# Mutating a minibinder against ferrous iron transport protein A

The target was ferrous iron transport protein A from Methanomicrobiales, and the binder was a helical miniprotein of 89 residues.

Target sequence: METLLPALTTGTEAVILRLAGGSSFRKKIGEMGLREGVRVRLVAKHLLGGPIVIEVSGREITLGRGMAAQIVVTVPAT

Starting binder sequence: PTLFEMFMKLSEEAQLEVISILIDELEYQENFGEKEKAEDARELKSLAEDFMKARGNKEEAVRKLLKAIKEKSPEALDAFRLLVNAAAQ

The two are predicted to dock like this:
């Protein structure tokens, strides 16, 4: 199943499938260690416009909602 | 079924989640995306916000939004399709 990162439910693991933003976005997100093929887990999601928090390789990364919406993920079938 | 029909079959809660995330994506494109696409992103965001404000015929709000998305932004169409398909699971 493919979707946008903010659409995951809390606790879901997924793999980054593609990054939809332009070169500036790709540079910024890459500096955070995020690229195609990276495994992420959704840790927290705020309903009132706050950032989302993901876990990558044992560390937490906080993303603004707009940045997160540029990340397409795939969730393995169960 | 058409993408419109799939969206309309979603629960109200799922519809709001789909449109909320689409607004976040469009706001990013408006403010930080390519300059040539910013005005289209603003227009699409305004139409998506109209859906959120609709008290009556949400169907018409979605028809206007989807028509504009198809005309102006392949990226927004892809995002909308992905969100609707995932919510329909």
């Amino acid at each position: 199943m493919e979707t946008l990162l903010p659409a995951l439910t809390t606790g879901t693991e997924a793999v980054i499938l593609r990054l939809a933003g332009g070169s500036s976005f790709r540079k910024k997100i890459g500096e955070m260690g995020l690229r195609e093929g990276v495994r992420v887990r959704l840790v927290a999601k705020h309903l009132l416009g706050g950032p989302i928090v993901i876990e990558v390789s044992g560390r937490e990364i906080t993303l603004g909602r707009g940045m997160a919406a540029q990340i397409v993920v795939t969730v393995p079938a169960t | 079924p058409t993408l419109f029909e799939m969206f309309m079959k979603l629960s109200e809660e799922a519809q709001l989640e789909v449109i909320s995330i689409l607004i976040d994506e469009l706001e990013y494109q408006e403010n930080f995306g390519e300059k040539e696409k910013a005005e289209d992103a603003r227009e699409l965001k305004s139409l998506a916000e109209d859906f959120m404000k609709a008290r009556g015929n949400k169907e018409e709000a979605v028809r206007k939004l989807l028509k504009a998305i198809k005309e102006k932004s392949p990226e927004a169409l892809d995002a909308f399709r992905l969100l609707v398909n995932a919510a329909a699971q």

The target's site included a largely nonpolar N-terminal stretch around Leu4, Pro6 and Ala7, a short helical region from Arg65 to Gln70, and the positively charged Arg18 and Lys45. The starting binder met it mainly with helices 2 and 5.

All the structures and binding outcomes here were computed rather than measured. Each trial mutated the best design so far and was compared with it.

## Trial 1

I21V/Q29E/L83F was predicted to be very harmful and was discarded. Binder Ile21 had rested against target Leu4, Pro6 and Ala7, with binder Leu83 also meeting Leu4, while binder Gln29 had hydrogen-bonded to target Gln70. The variant could not be placed reliably on the target. Shrinking one nonpolar side chain while enlarging another may have spoiled their shared fit.

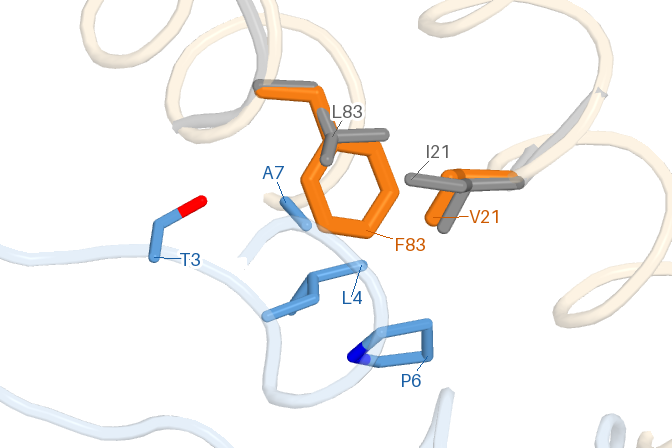
I21V and L83F overlaid on the earlier pose near target Leu4, Pro6 and Ala7, with old side chains gray, new ones orange and target residues blue. Each close-up shows one of several predicted models, with close polar atoms joined by dashes; the text follows the consensus of the predictions, so the two can differ.

## Trial 2

I21K/L82I/L83M was also predicted to be strongly harmful, and was dropped. No dependable complex emerged. Lysine brought charge to a nonpolar contact, which is usually costly, but the mutations also reshaped binder Leu83 and Leu82, the latter having lain against target Glu2 and Val72.

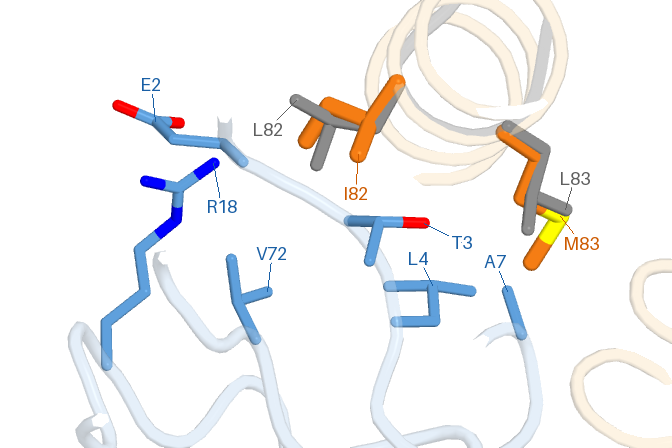
L82I and L83M overlaid on the earlier pose near target Glu2, Leu4 and Val72.

## Trial 3

For S20E/I21W/Q29S, the prediction was severe harm, so the starting design stayed. The binding arrangement became uncertain. Binder Ser20 had made no consistent contact, which pointed toward the other mutations: tryptophan may have been too bulky at position 21, and serine too short to reach target Gln70.

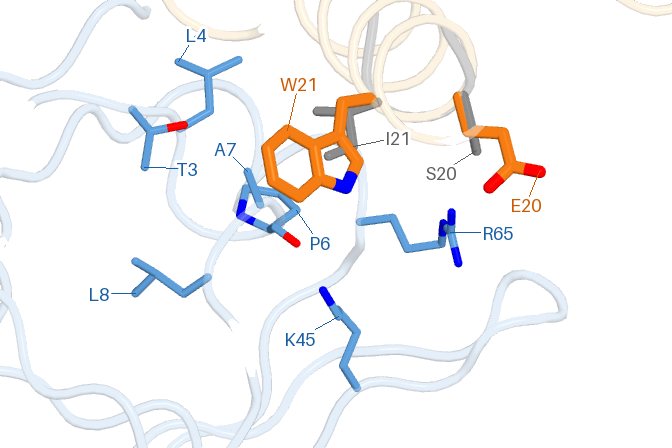
I21W and S20E overlaid on the earlier pose near target Leu4, Pro6, Lys45 and Arg65.

## Trial 4

I21F/Y28S/L83V was rejected, being predicted to be very harmful. Binder Tyr28 had spread across target Phe25, Gly66, Met67 and Gln70, a surface that serine could hardly cover. Both side chains facing target Leu4 changed shape too, and without a trustworthy complex these effects could not be separated.

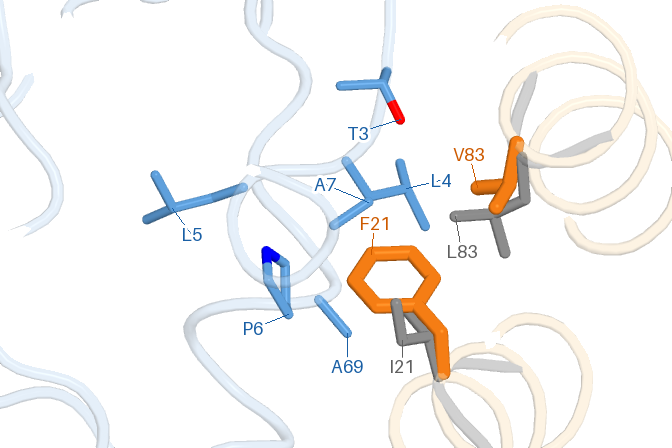
I21F and L83V overlaid on the earlier pose near target Leu4, Pro6 and Ala7.

## Trial 5

The pair I21Y/L82H was predicted to be highly harmful and was not kept. Two aliphatic side chains, facing target Leu4 and Val72 respectively, became rings bearing polar groups, and the binder found no convincing placement. Such rings may have suited this greasy surface poorly in both shape and polarity.

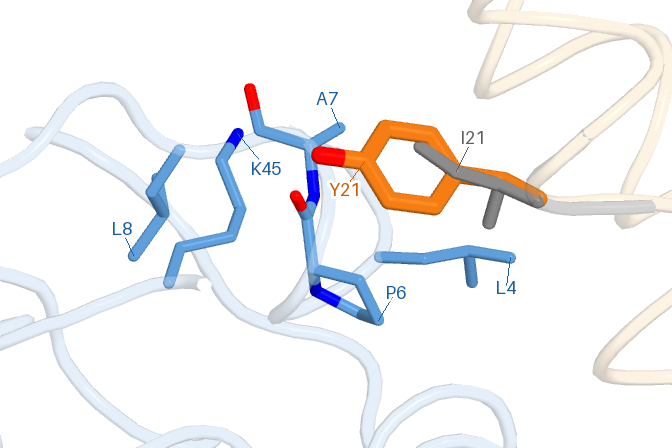
I21Y overlaid on the earlier pose near target Leu4, Pro6 and Ala7.

## Trial 6

Y28F/R55K was predicted to be very harmful and was set aside. Both mutations were conservative, yet the modelled complex became unreliable. Binder Arg55 sat in a loop without lasting target contact, so the lost hydroxyl at position 28 was the likelier cause. Tyr28 had shown no hydrogen bond to the target, however, so the contacts left the result unexplained.

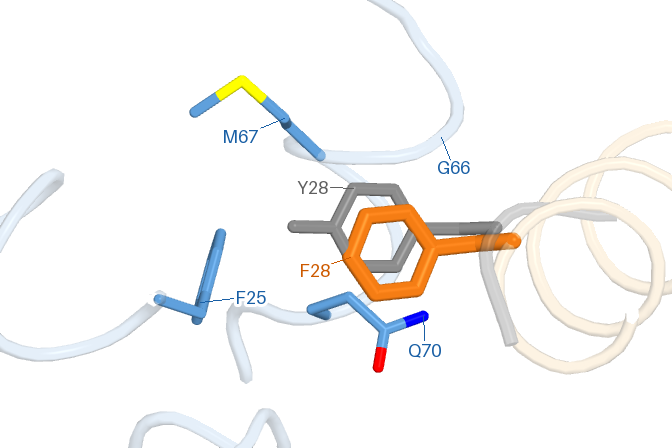
Y28F beside target Phe25, Gly66, Met67 and Gln70.

## Trial 7

With E17G/L83V/A86Y, the predicted effect was severely harmful, and the variant was discarded. Glycine removed binder Glu17's salt bridge to target Lys45 and tends to destabilize helices. Valine shortened a side chain facing target Leu4, while tyrosine replaced the small alanine beside target Met1. No credible complex remained to show which mattered.

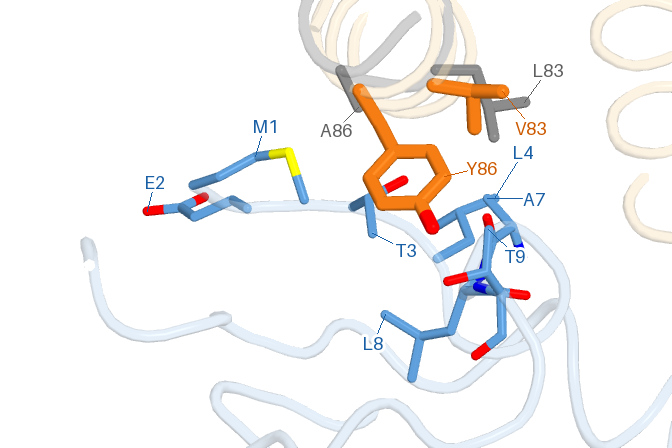
A86Y and L83V overlaid on the earlier pose near target Met1, Thr3, Leu4 and Ala7.

## Trial 8

Q29N/L82Y/A86Y was predicted to be very harmful, leaving the starting design in place. Its position on the target was unresolved. Asparagine shortened the binder's reach toward target Gln70, and adding large rings on neighboring turns of helix 5 may have crowded the target's first residues.

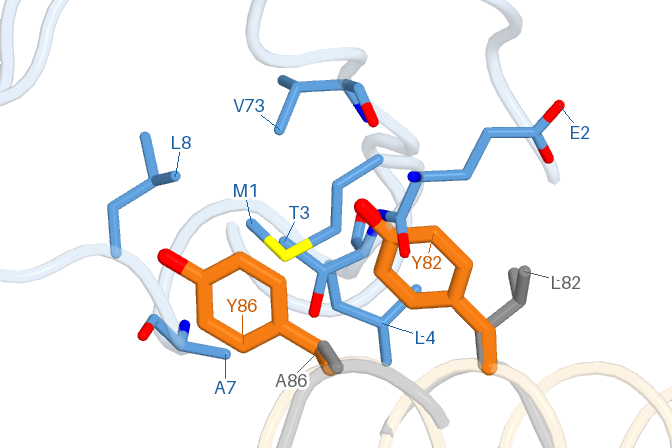
L82Y and A86Y overlaid on the earlier pose near target Met1, Glu2 and Leu4.

## Trial 9

E25F/Y28E/G33E was predicted to be very helpful and became the best design so far. Binder Glu25 had touched only target Ala69. Phenylalanine there also reached target Ala20 and Gln70, and a backbone hydrogen bond formed with Gln70. The ring probably covered these small nonpolar side chains better than a carboxylate could.

Binder Glu28 kept target Gly66, Met67 and Gln70 but gave up target Phe25. Binder Glu33 made no persistent contact, and binder Gln89 left target Met1. The added contacts suggested position 25 as the source of the gain, although it was not tested alone.

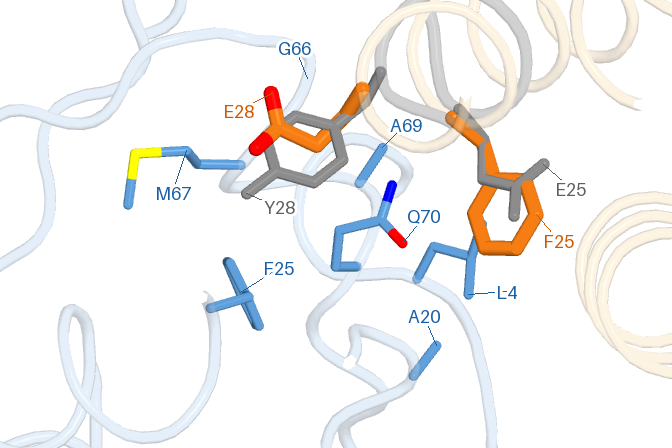
Y28E and E25F among target Ala20, Gly66, Met67, Ala69 and Gln70.

## Trial 10

E28Q/A86Y was predicted to be helpful, and both mutations were carried forward. Binder Gln28 retained glutamate's contacts and added a hydrogen bond to the backbone of target Met67, plausibly because an amide can donate hydrogen bonds where a carboxylate cannot. Binder Tyr86 extended alanine's contact with target Met1 to Thr3 and Ala7.

Elsewhere, binder Ile21 gained contact with target Leu4, binder Glu33 met target Gly21, and binder Gln89 returned to Met1. A86Y had appeared in trials 7 and 8, so its companion mutations or the earlier background probably explained those losses.

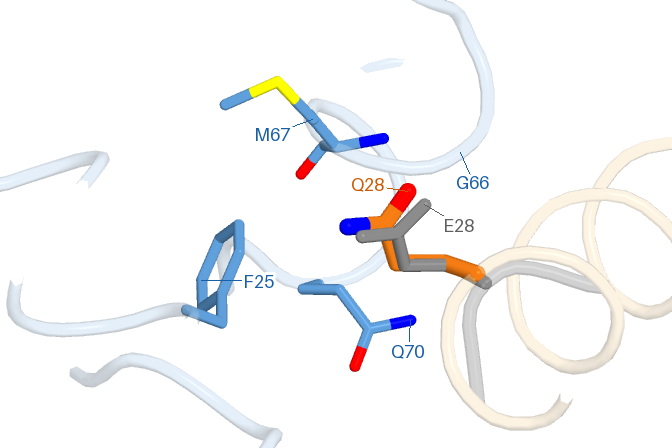
E28Q beside target Phe25, Gly66, Met67 and Gln70.

## Trial 11

F25Y/F32L was predicted to be harmful and was dropped. Binder Tyr25 held target Ala69 and Gln70 but lost Ala20, perhaps because the hydroxyl fitted poorly there. Binder position 32 only brushed the target, moving from Ser24 to Gly21 and Gly22. Binder Gln28 also lost target Met67, including the hydrogen bond, and binder Glu33 lost Gly21.

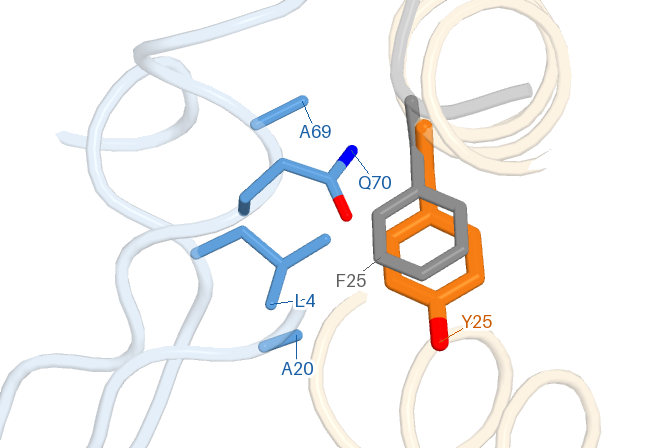
F25Y near target Leu4, Ala20, Ala69 and Gln70.

## Trial 12

The prediction for D24W/Q28T/E33Y was harmful, so it was not adopted. Binder Trp24 reached target Pro6 and Gly49 and still touched Arg65, but forfeited aspartate's salt bridge. The shorter binder Thr28 hydrogen-bonded to target Gly66's backbone and lost Met67. Binder Tyr33 abandoned glutamate's contact with target Gly21 and its hydrogen bond to Gly22's backbone, and binder Phe25 slipped off target Ala20. The extra aromatic surface apparently did not repay these losses.

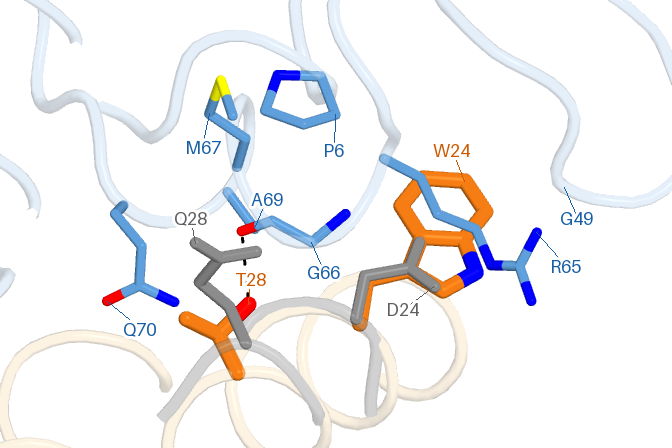
Q28T and D24W near target Pro6, Gly49, Arg65, Gly66 and Met67.

## Trial 13

E17F/Q28I/L83Y was predicted to be severely harmful and was rejected. Phenylalanine could not form a salt bridge with target Lys45, and isoleucine's side chain could not hydrogen-bond to target Met67. Tyrosine added bulk beside target Leu4. Any of these might have explained why no reliable complex was found.

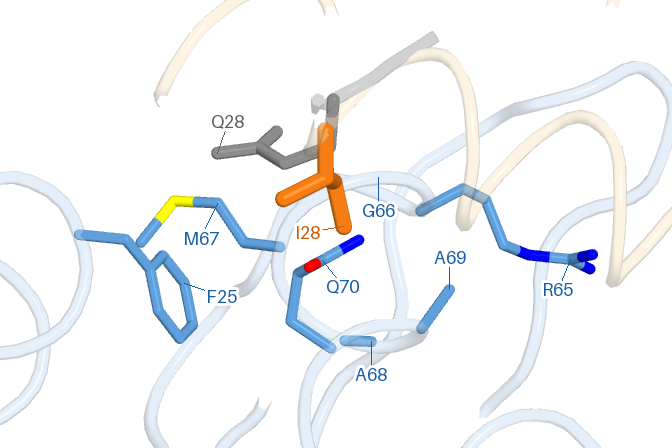
Q28I overlaid on the earlier pose near target Gly66, Met67 and Gln70.

## Trial 14

F25Y/Y86E/Q89V, predicted to be very harmful, was also discarded. Binder Tyr25 again lost target Ala20. Binder Glu86 kept target Met1 and Thr3 but not Ala7, and binder Val89 only grazed Met1. Binder Ile21 lost target Leu4, and binder Gln29 its hydrogen bond to target Gln70. The larger drop than in trial 11 suggested that covering the target's N-terminus mattered.

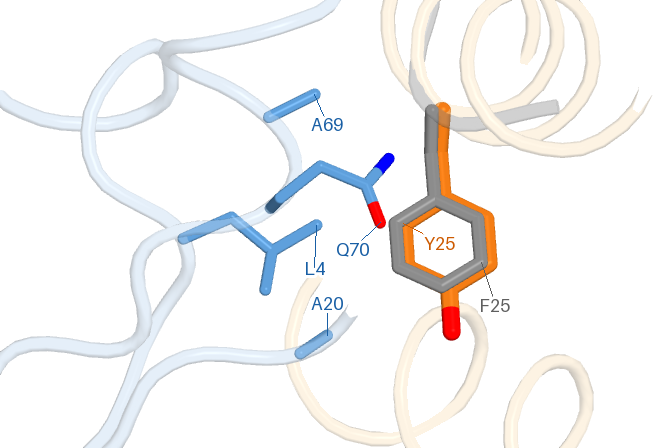
F25Y near target Leu4, Ala20, Ala69 and Gln70.

## Trial 15

I21F/K37M/L83A was predicted to be highly harmful and was not retained. Binder Lys37 had merely skimmed target Gly21, making the other positions likelier causes. The binder's placement became doubtful, suggesting that a larger residue at 21 could not compensate for a smaller one at 83 around target Leu4.

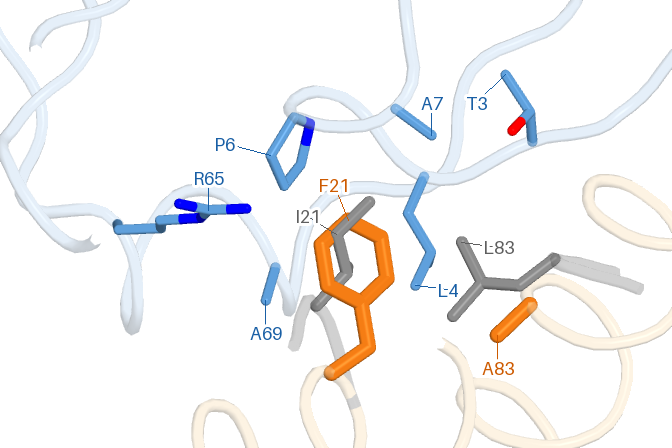
I21F and L83A near target Leu4, Pro6 and Ala7.

## Trial 16

For E75Y/L83H, the predicted result was very harmful, and the best design so far stood. Binder position 75 stayed marginal, shifting from target Gly21 to Ala20. Binder His83 touched target Ala7 instead of Leu4, and binder Ile21 lost Leu4 too. Binder Gln29's hydrogen bond to target Gln70 and Glu33's contact with target Gly21 also vanished. A polar ring at 83 probably unsettled the nonpolar cluster and, with it, the wider interface.

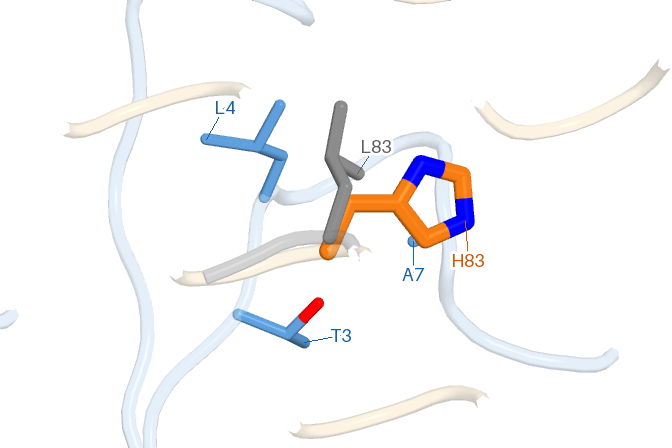
L83H beside target Thr3, Leu4 and Ala7.

## Trial 17

Q28M/E33N was predicted to be harmful and was set aside. Binder Met28 touched the same target residues as glutamine, Gly66, Met67 and Gln70, but lacked the hydrogen bond. The shorter binder Asn33 lost target Gly21 and Gly22, and binder Asp24's salt bridge to target Arg65 disappeared. Similar coverage seemed insufficient without these polar interactions.

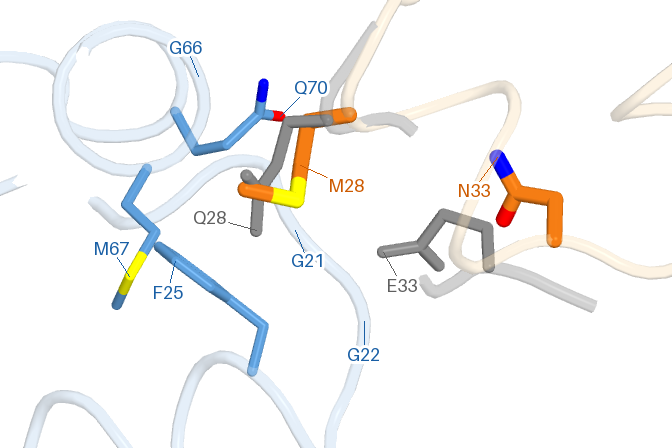
Q28M and E33N near target Gly21, Gly22, Gly66, Met67 and Gln70.

## Trial 18

I21Y/E75T/L83M was predicted to be strongly harmful and was dropped. No dependable binding arrangement emerged. Binder Glu75 had been peripheral, so the likelier cause was replacing Ile21 and Leu83, whose branched shapes may have matched target Leu4 particularly well.

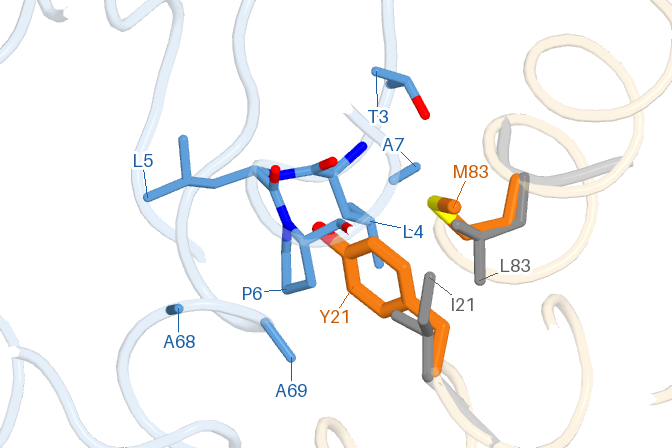
I21Y and L83M overlaid on the earlier pose near target Leu4, Pro6 and Ala7.

## Trial 19

A79Y/L82Q/Q89L was predicted to be very harmful and was rejected. Binder Ala79 had lain against target Leu4, possibly leaving no room for tyrosine. Glutamine added polarity beside target Val72, and leucine altered the contact with target Met1. The resulting complex was too uncertain to distinguish these explanations.

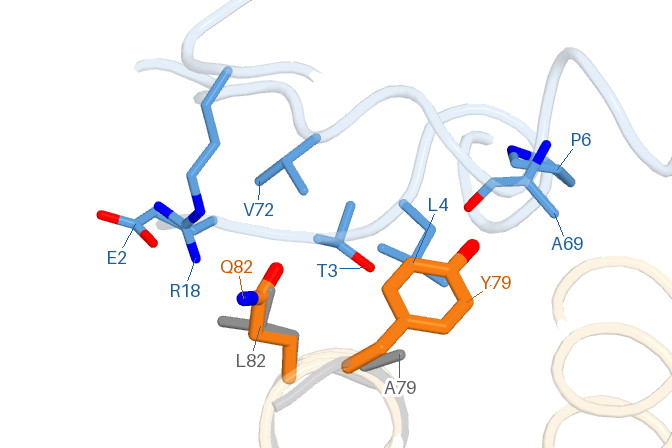
L82Q and A79Y overlaid on the earlier pose near target Glu2, Leu4 and Val72.

## The best design

The best design overall came from trial 10 and carried E25F/Y28Q/G33E/A86Y. It was predicted to bind far better than the starting design, with a confidently modelled interface.

Final binder sequence: PTLFEMFMKLSEEAQLEVISILIDFLEQQENFEEKEKAEDARELKSLAEDFMKARGNKEEAVRKLLKAIKEKSPEALDAFRLLVNYAAQ

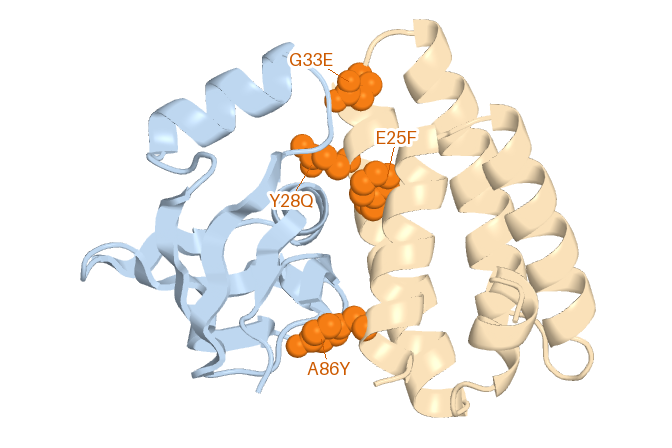
The whole final complex, with the target pale blue, the binder pale orange and the side chains that differ from the start as orange spheres.

## What this target wants from a binder

The predictions favored a closely fitted aliphatic cluster: binder Ile21, Ala79 and Leu83 around target Leu4, with binder Leu82 against target Val72. Every variant that changed this cluster fared much worse, although none changed a residue alone.

Around that cluster, the predictions favored aromatic rings at binder position 25, where phenylalanine spanned target Ala20, Ala69 and Gln70, and at 86, where tyrosine covered target Met1, Thr3 and Ala7. Binder position 28 did best with a long side chain ending in a polar group, particularly glutamine bonding to target Met67's backbone. Binder Gln29 bonded to target Gln70, Glu33 to the backbone of target Gly22, and Gln89 touched target Met1. The acidic binder residues Glu17, Asp24 and Asp78 paired with target Lys45, Arg65 and Arg18, respectively, though Asp78 was never varied.

The predictions argued against resizing the cluster's side chains or making them polar, against tyrosine at binder position 25, against short or nonpolar residues at 28, and against trading salt bridges and hydrogen bonds for bulk.